# Designing a minibinder against the phosphatase SixA

A phenylalanine stands out from a helix of the phosphohistidine phosphatase SixA from Clostridiaceae bacterium, with a proline one turn before it and an arginine and a glutamate one turn after. This mix of nonpolar surface and charge is part of the site addressed here by a 69-residue minibinder.

Target sequence: MNIILVRHAKAEQSFSKPDIQRDLNPNGKKDIRKKAQRLTEKLEKENKLYCFSSSANRARQTAEIIIEELEQQSFQIEKIEDLGIYHGDFTLVENELYNFENNDTLLIVGHQPTLSFWAREWSDNYISFSTGDMACFKILSESPLKAEFLWKIE

Starting binder: MLEEYFPDAAAYERFLEEVDYLLSQLREAREELKASGGKDEEIARRVRMLEDMLIFTIEYALSNDYRDV

Here is the predicted structure of the unmutated complex.
């Protein structure tokens, strides 16, 4: 089973709305669409795909673009929104891992610094994420969660 | 001043909100651990995780690479 950590794409710098409501900017949308196309080259269609997303608009919109690109390539992917990811609490995701099969792939669209924190906790690797970056890990054990870093799309 | 490590005031405010959230979660978890008599391993692990996340968040901010860009 694989986990792919995704930092949401570049968002607007608006101060006039709550942070959770900031939207992707046009360059962020363009960038993540290109990265999602590269992602399709690394995935196998036989595997079930699941996308956990922070409830922040910028993360949800990032996930939607990724899902659109994957569906255009005939991947089947289920989206799950998880507010805990916005605050960096991945325990809901960790507690769900036993419900997935060995060939499943989980995408998690979240935020820095928590993506780097959890990547280190799982794999002992420090991985820096710019907006739109994706990092893939192979799950080695589930309790505790341990993983091996495989590749990065940047 | 800590604010100087951030690209703008909005990034600093978002950092402060994240720290406030982690502190509130940490206080709640510490109260639960105390109520258990300090014996609940799962609550103790959560306390340590929240402490580590808080430390990591502050260290990340010092690199001028904060969350919202």
């Amino acid at each position: 089973m694989n986990i792919i950590l995704v930092r949401h794409a570049k968002a607007e710098q608006s101060f006039s709305k709550p942070d959770i409501q900031r939207d992707l900017n046009p360059n962020g949308k363009k960038d993540i669409r290109k990265k999602a196309q590269r992602l399709t080259e690394k995935l196998e269609k036989e595997n079930k795909l699941y996308c956990f997303s922070s409830s922040a608009n910028r993360a949800r919109q990032t996930a939607e673009i990724i899902i659109e690109e994957l569906e255009q390539q005939s991947f089947q992917i289920e989206k799950i929104e998880d507010l805990g990811i916005y605050h960096g609490d991945f325990t809901l995701v960790e507690n769900e891992l036993y419900n997935f099969e060995n060939n499943d792939t989980l995408l998690i669209v979240g935020h820095q610094p928590t993506l780097s924190f959890w990547a280190r906790e799982w794999s002992d690797n420090y991985i820096s994420f710019s907006t739109g970056d994706m990092a893939c890990f192979k799950i080695l054990s589930e309790s505790p969660l341990k993983a091996e870093f495989l590749w990065k799309i940047e | 001043m800590l604010e100087e490590y951030f690209p703008d005031a909005a990034a600093y405010e978002r950092f402060l909100e994240e720290v406030d959230y982690l502190l509130s979660q940490l206080r709640e978890a510490r109260e639960e651990l105390k109520a258990s008599g300090g014996k609940d391993e799962e609550i103790a692990r959560r306390v340590r995780m929240l402490e580590d996340m808080l430390i990591f968040t502050i260290e990340y901010a010092l690199s001028n690479d904060y969350r919202d860009v």

All structures and binding outcomes here are computational estimates, and none has been measured.

That phenylalanine is target F117. In the starting model, the binder's second helix lies across it and target P113. The first helix meets target F15, D19 and H87, and the C-terminal tail reaches target R7 and R22. Each candidate is built from the current lead, the best design so far.

Candidate 1. Following A10M, Y21H and F56G, predicted binding is greatly reduced. In the lead, first-helix A10 and Y21 rest against target F15 and H87, while second-helix F56 covers target P113, S116, F117 and R120. The candidate cannot be placed reliably on the target. Glycine removes the ring and tends to destabilize helices, making F56G a plausible cause, though the other mutations may contribute.

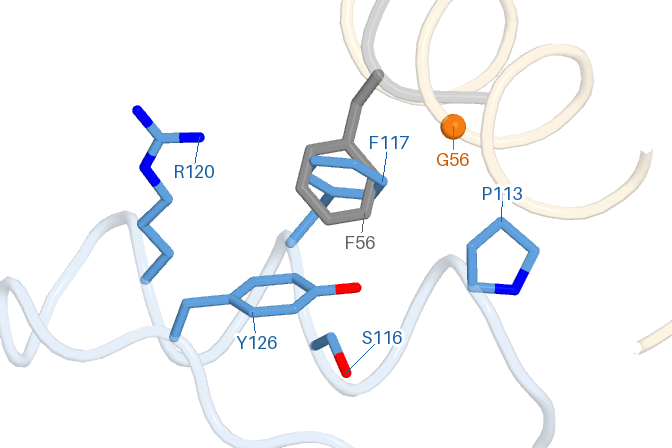
Binder F56G, with the old side chain in gray, the new residue in orange and target P113, S116, F117, R120 and Y126 in blue. The close-ups each come from a single predicted structure, whose polar contacts are dashed; a bond that most other predictions lack is treated as absent in the text.

Candidate 2. Against the current lead, D52R with D65R likely wins on predicted binding by a wide margin. On the second helix, R52 keeps the contact with target F117 and adds a salt bridge to target E121. In the tail, R65 just grazes target Y126, where aspartate had no steady partner. Offering a positive charge to a glutamate is the simplest explanation, although the two mutations are not tested apart. Both are carried forward.

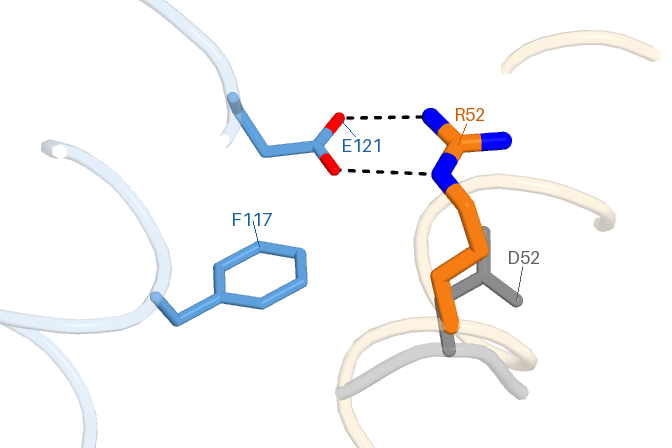
Binder D52R beside target F117 and E121.

Candidate 3. Against the current lead, R46L, F56Q and V69T are predicted to leave a much poorer binder. No dependable pose emerges. Leucine cannot keep the salt bridge from second-helix R46 to target D89, and glutamine puts a polar amide where F56 spreads its ring over the target helix. The terminal V69 only brushes the target, so the other two mutations seem likelier causes. The lead stands.

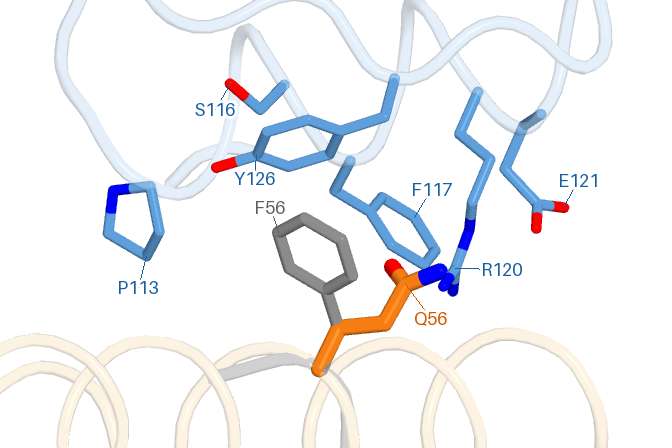
Binder F56Q, overlaid on the earlier pose, among target P113, F117, R120 and Y126.

Candidate 4. Next come E18W, F56Y and R65W, and predicted affinity worsens sharply. First-helix W18 lies against target H87 and T114, and the tail gains contacts with target R7, K10 and P113. Y56 keeps most of the phenylalanine's partners, but neither it nor W65 reaches target Y126. The added hydroxyl may fit poorly, yet the contacts do not explain so large a loss. More contact need not mean a better design, and nothing is kept.

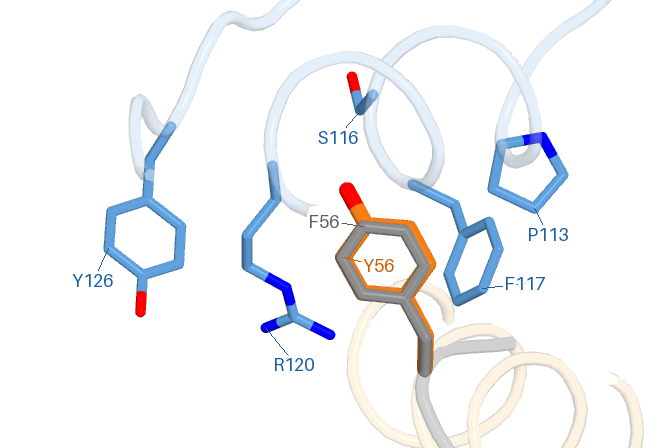
Binder F56Y with target P113, S116, F117, R120 and Y126.

Candidate 5. Following A10M, R14K and M53Q, predicted binding is enhanced. M10 extends from target F15 to R22, while K14 gives up a salt bridge with target D19 to lean on target Y86. Second-helix Q53 stays against target F117 and hydrogen-bonds to the backbone of target G88, a role that suits an amide better than methionine. Binder Y21 also takes over target D89 from binder R46. No single mutation can be credited, and all three enter the lead.

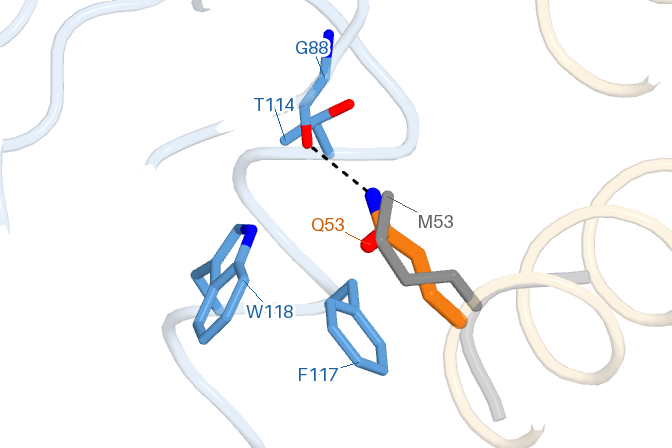
Binder M53Q near target G88, T114, F117 and W118.

Candidate 6. Against the current lead, the set K14R, I55V and V69I likely ties on predicted binding. R14 regains the salt bridge to target D19 but sits near the positive target R22 and R58, so attraction and repulsion may offset each other in this pose. Binder position 55 has no steady partner either way. I69 loses a backbone hydrogen bond to target S130 and only skims the surface. The lead is unchanged.

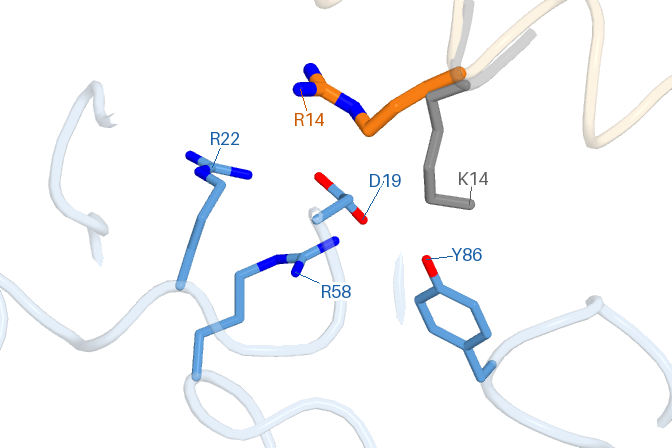
Binder K14R among target D19, R22, R58 and Y86.

Candidate 7. Against the current lead, M10K and F56L are predicted to make a far poorer binder. The model finds no convincing placement. Lysine brings a positive charge to where M10 touches target R22, and leucine, though hydrophobic, lacks the broad flat face that F56 lays on the target helix. Either could be responsible, and both are dropped.

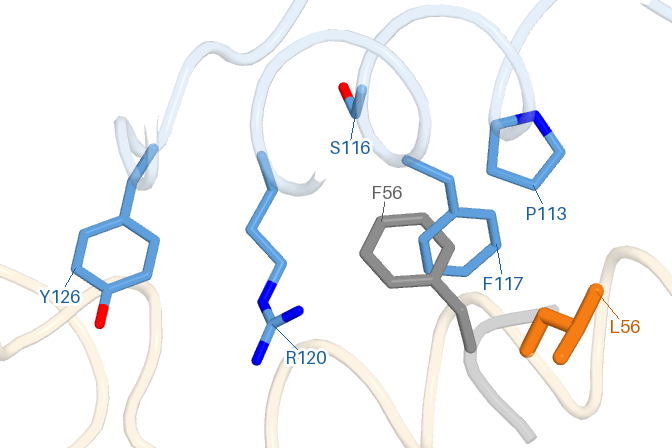
Binder F56L with target P113, S116, F117, R120 and Y126.

Candidate 8. With E18R, Y60D and R65K, predicted affinity falls steeply. R18 trades a hydrogen bond with target T114 for one with the backbone of target Q112. On the second helix, D60 still touches target P113 but loses the tyrosine's packing and hydrogen bond with target Q112. K65 has no steady partner, and the first helix loses contacts with target F15, R22 and Y86. New salt bridges to target D19 and D89 apparently do not compensate, and the lead stays.

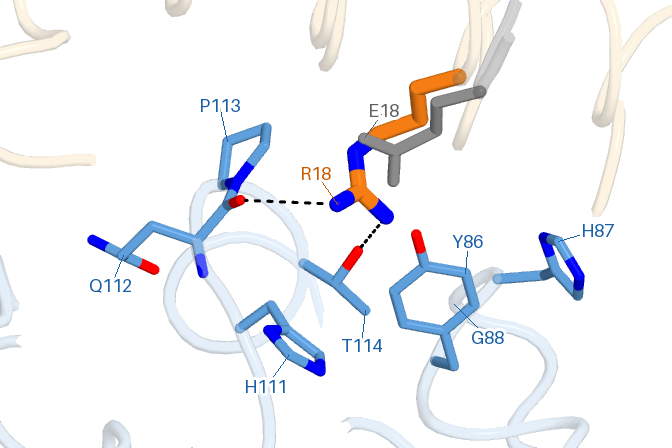
Binder E18R near target H87, Q112, P113 and T114.

Candidate 9. Following D8N, K14R and V69I, predicted binding is enhanced. N8, in the loop before the first helix, stays on target F15. R14 bridges to target D19 and, although near target R58, both rests on target Y86 and hydrogen-bonds to its backbone. The backbone of I69 bonds to target H8, R22 and R58, and the rest of the tail gains hydrogen bonds to target R7 and Y126. Candidate 6 shares K14R and V69I yet only ties, so adding D8N or retaining I55 seems to matter, for reasons their own contacts do not reveal. This becomes the lead.

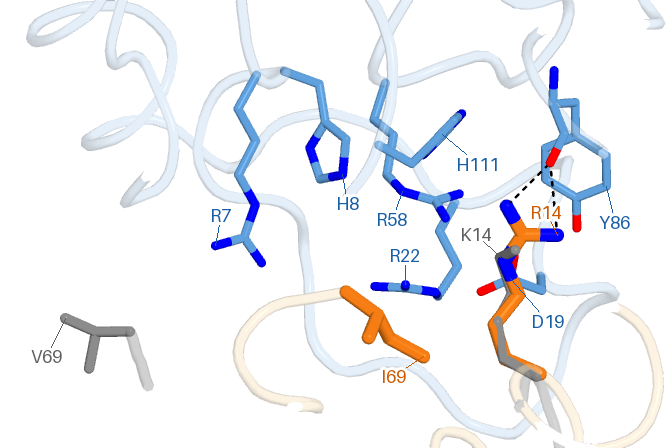
Binder K14R and V69I with target R7, H8, D19, R22, R58 and Y86.

Candidate 10. Against the current lead, the set R52E, Q53M and R65M likely loses heavily on predicted binding. E52 gives up the salt bridge to target E121 and scarcely reaches target F117. M53 lies against target P113 and F117 without the hydrogen bond to target G88, and M65 lets go of target Y126. Each mutation removes a polar link, which plausibly explains the decline. None is kept.

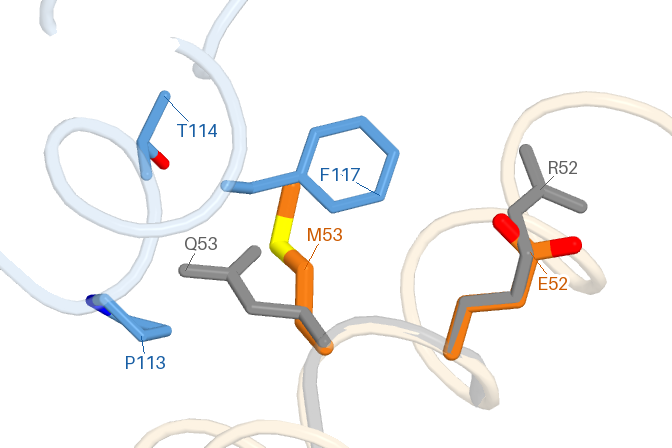
Binder Q53M and R52E near target P113, T114 and F117, with the old binder overlaid on the new pose.

Candidate 11. Against the current lead, N8H, E17Y and Q53N are predicted to leave a much weaker binder. H8 still meets target F15, and first-helix Y17 gains packing against target Y86 and H87. N53 remains on target F117 but loses the bond to target G88, perhaps because asparagine is one methylene shorter than glutamine. Binder R65 also loses its bond to target Y126. The lead holds.

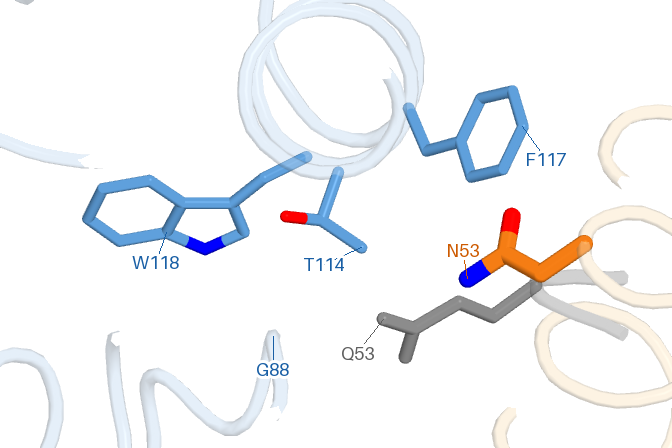
Binder Q53N near target G88, T114, F117 and W118.

Candidate 12. The mutations are M10R, Y60Q and R65S, and expected affinity is far worse. With no trustworthy pose, only the lead's contacts offer clues. R10 could repel target R22, Q60 lacks the ring that covers target Q112 and P113, and S65 is probably too short to reach target Y126. The candidate is set aside.

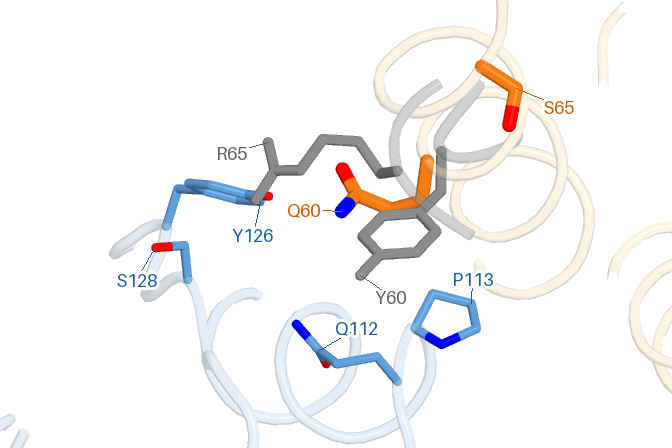
Binder Y60Q and R65S, overlaid on the earlier pose, beside target Q112, P113, Y126 and S128.

Candidate 13. Following R52D and R65D, predicted binding is greatly reduced. D52 still touches target F117 but now puts a negative charge near target E121. D65 loses the hydrogen bond to target Y126, and binder R67 loses its backbone bond to target R7. This reverses candidate 2 in a different background, supporting the value of the arginine pair without separating their contributions. Both arginines stay.

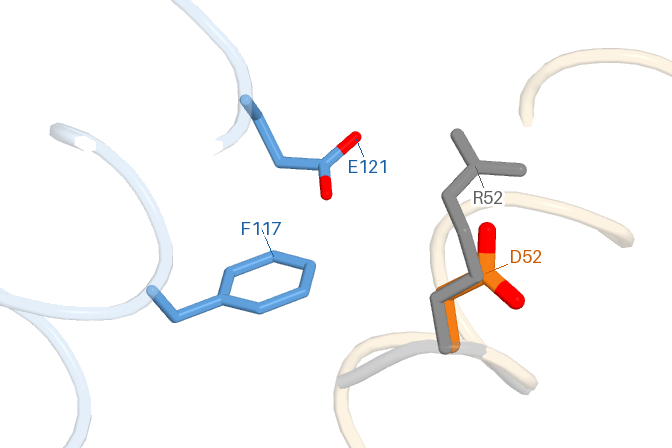
Binder R52D beside target F117 and E121.

Candidate 14. Against the current lead, the set R14K, R46W and R65M likely loses by a wide margin on predicted binding. Its placement is too uncertain to read. In the lead, these arginines hydrogen-bond to target Y86, T91 and Y126, respectively. Lysine at binder position 14 is compatible with the gain in candidate 5, so R14K alone is a doubtful explanation, and the losses may add up. The lead remains.

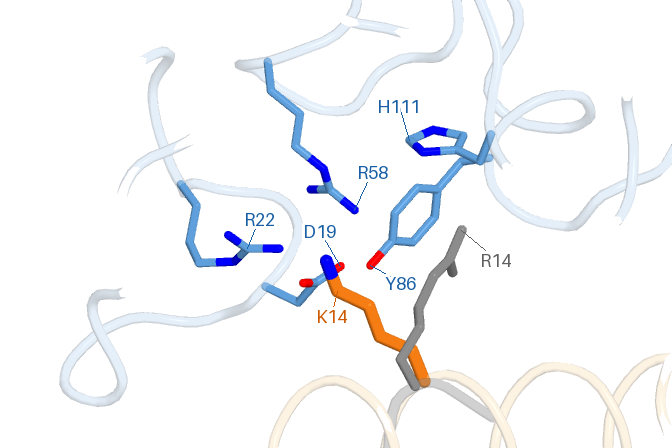
Binder R14K, overlaid on the earlier pose, among target D19, R22, R58 and Y86.

Candidate 15. Against the current lead, E17D, Y21F and Y60E are predicted to give a far poorer binder. The pose shifts, and binder N8 and M10 leave target F15. D17 has no steady partner, while F21, lacking a hydroxyl to offer target D89, moves to target Y86 and H111. E60 leaves target Q112 and P113 for a salt bridge with target R120. The two tyrosines may help hold the helices in register, and the lead retains them.

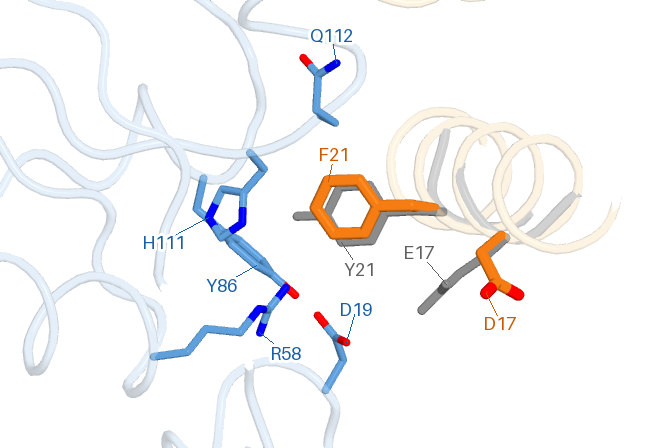
Binder Y21F and E17D near target Y86, H111 and Q112, with the old binder overlaid on the new pose.

Candidate 16. With Y21H, R46H and R65A, computed affinity drops sharply. H21 keeps target H87 but no longer reaches target D89. H46 and A65 lose the hydrogen bonds to target T91 and Y126, and the backbone of binder R67 releases target R7. All three replacements are shorter, suggesting that reach matters at these polar contacts. None is carried forward.

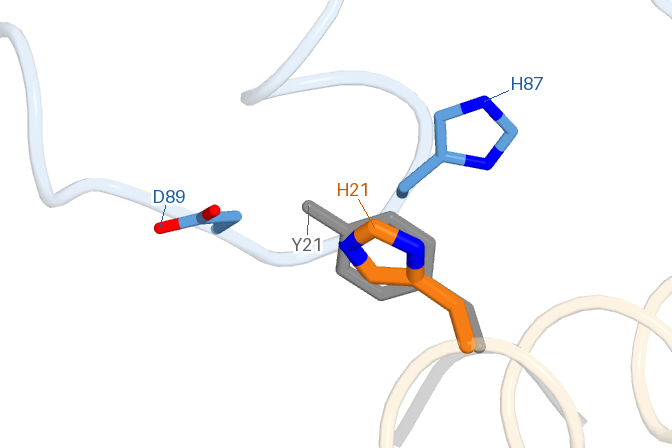
Binder Y21H beside target H87 and D89.

Candidate 17. Following R14E, E18F and R46H, predicted binding is much reduced. E14 gains a salt bridge to target R22 but now faces a like charge in target D19, so reversing the charge in this mixed patch exchanges one repulsion for another. F18 settles against target G88 and P113, while binder Y21 loses target D89 and binder Y66 loses target P113, possibly through crowding. H46 also loses target T91. The lead is retained.

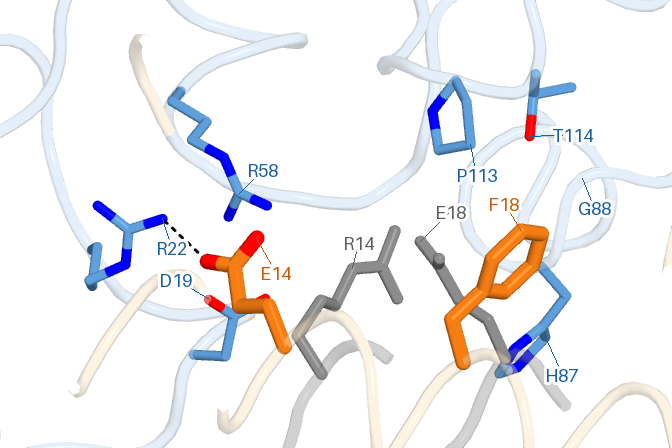
Binder R14E and E18F with target D19, R22, R58, G88 and P113.

Candidate 18. Against the current lead, the set M49R, Q53E and Y60H likely loses badly on predicted binding. No reliable complex is modelled. Second-helix M49 lies against target F117 and W118 in the lead, and a charge may be costly there. Charged glutamate cannot donate a hydrogen bond as Q53 can, and histidine offers target P113 a smaller ring than Y60. All three are dropped.

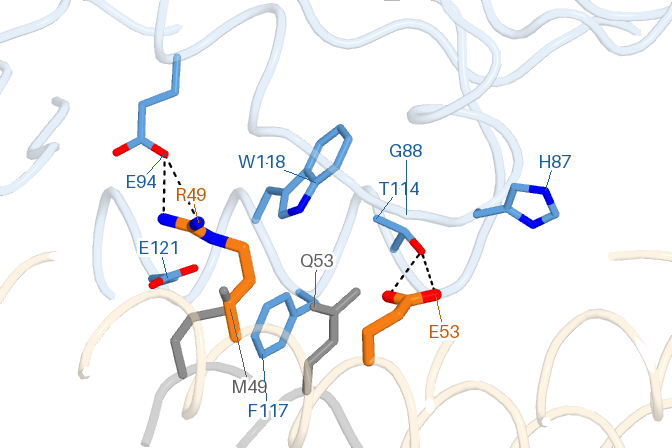
Binder Q53E and M49R near target G88, E94, F117, W118 and E121.

Candidate 19. Against the current lead, M49Q, R65L and R67L are predicted to leave a much poorer binder. The pose is again unresolved. Q49 puts a polar group by target F117 and W118, and a leucine side chain cannot replace the hydrogen bond from R65 to target Y126. Binder R67 meets target R7 through its backbone, so the effect of changing its side chain is unclear. The lead stays.

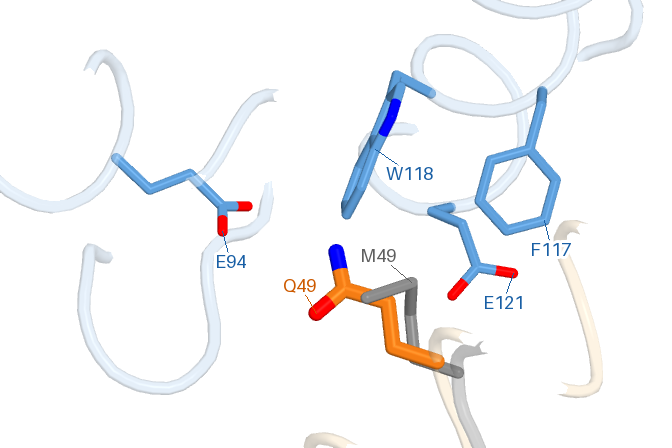
Binder M49Q, overlaid on the earlier pose, near target E94, F117, W118 and E121.

The best design overall is candidate 9, which has a confidently modelled interface and is predicted to bind far better than the start. It carries D8N, A10M, D52R, M53Q, D65R and V69I, with position 14 back at its original arginine.

Final binder: MLEEYFPNAMAYERFLEEVDYLLSQLREAREELKASGGKDEEIARRVRMLERQLIFTIEYALSNRYRDI

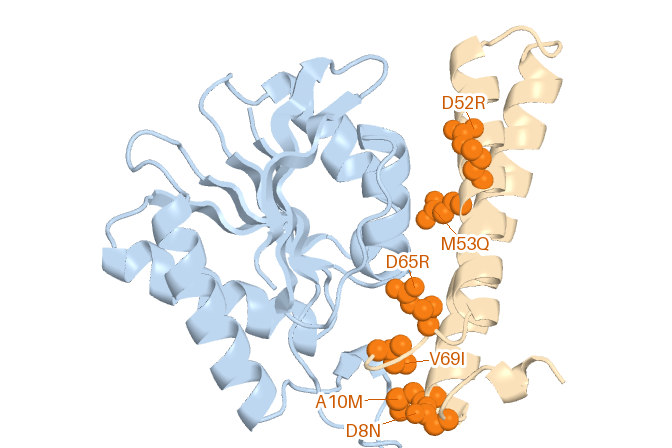
The final complex, with the target in pale blue, the binder in pale orange and side chains that differ from the start as orange spheres.

For this target, the predictions favor a second helix that covers the nonpolar patch: binder F56 over target P113 and F117, Y60 against target Q112 and P113, and M49 against target F117 and W118. Beside these they favor long polar side chains, with R52 pairing with target E121 and Q53 reaching the backbone of target G88. On the first helix, the favored design has M10 against target F15, Y21 bonding to target D89 and a positive residue at position 14. In the tail, R65 reaches target Y126, while the backbone of the last residues engages target R7, H8, R22 and R58.

The predictions disfavor replacing binder F56, even with leucine or tyrosine, putting acids at binder positions 14, 52 or 60, making position 49 polar, or shortening the side chains at 21, 46, 53 and 65. Because every candidate combines mutations, each of these preferences is an inference, best supported where different combinations point the same way.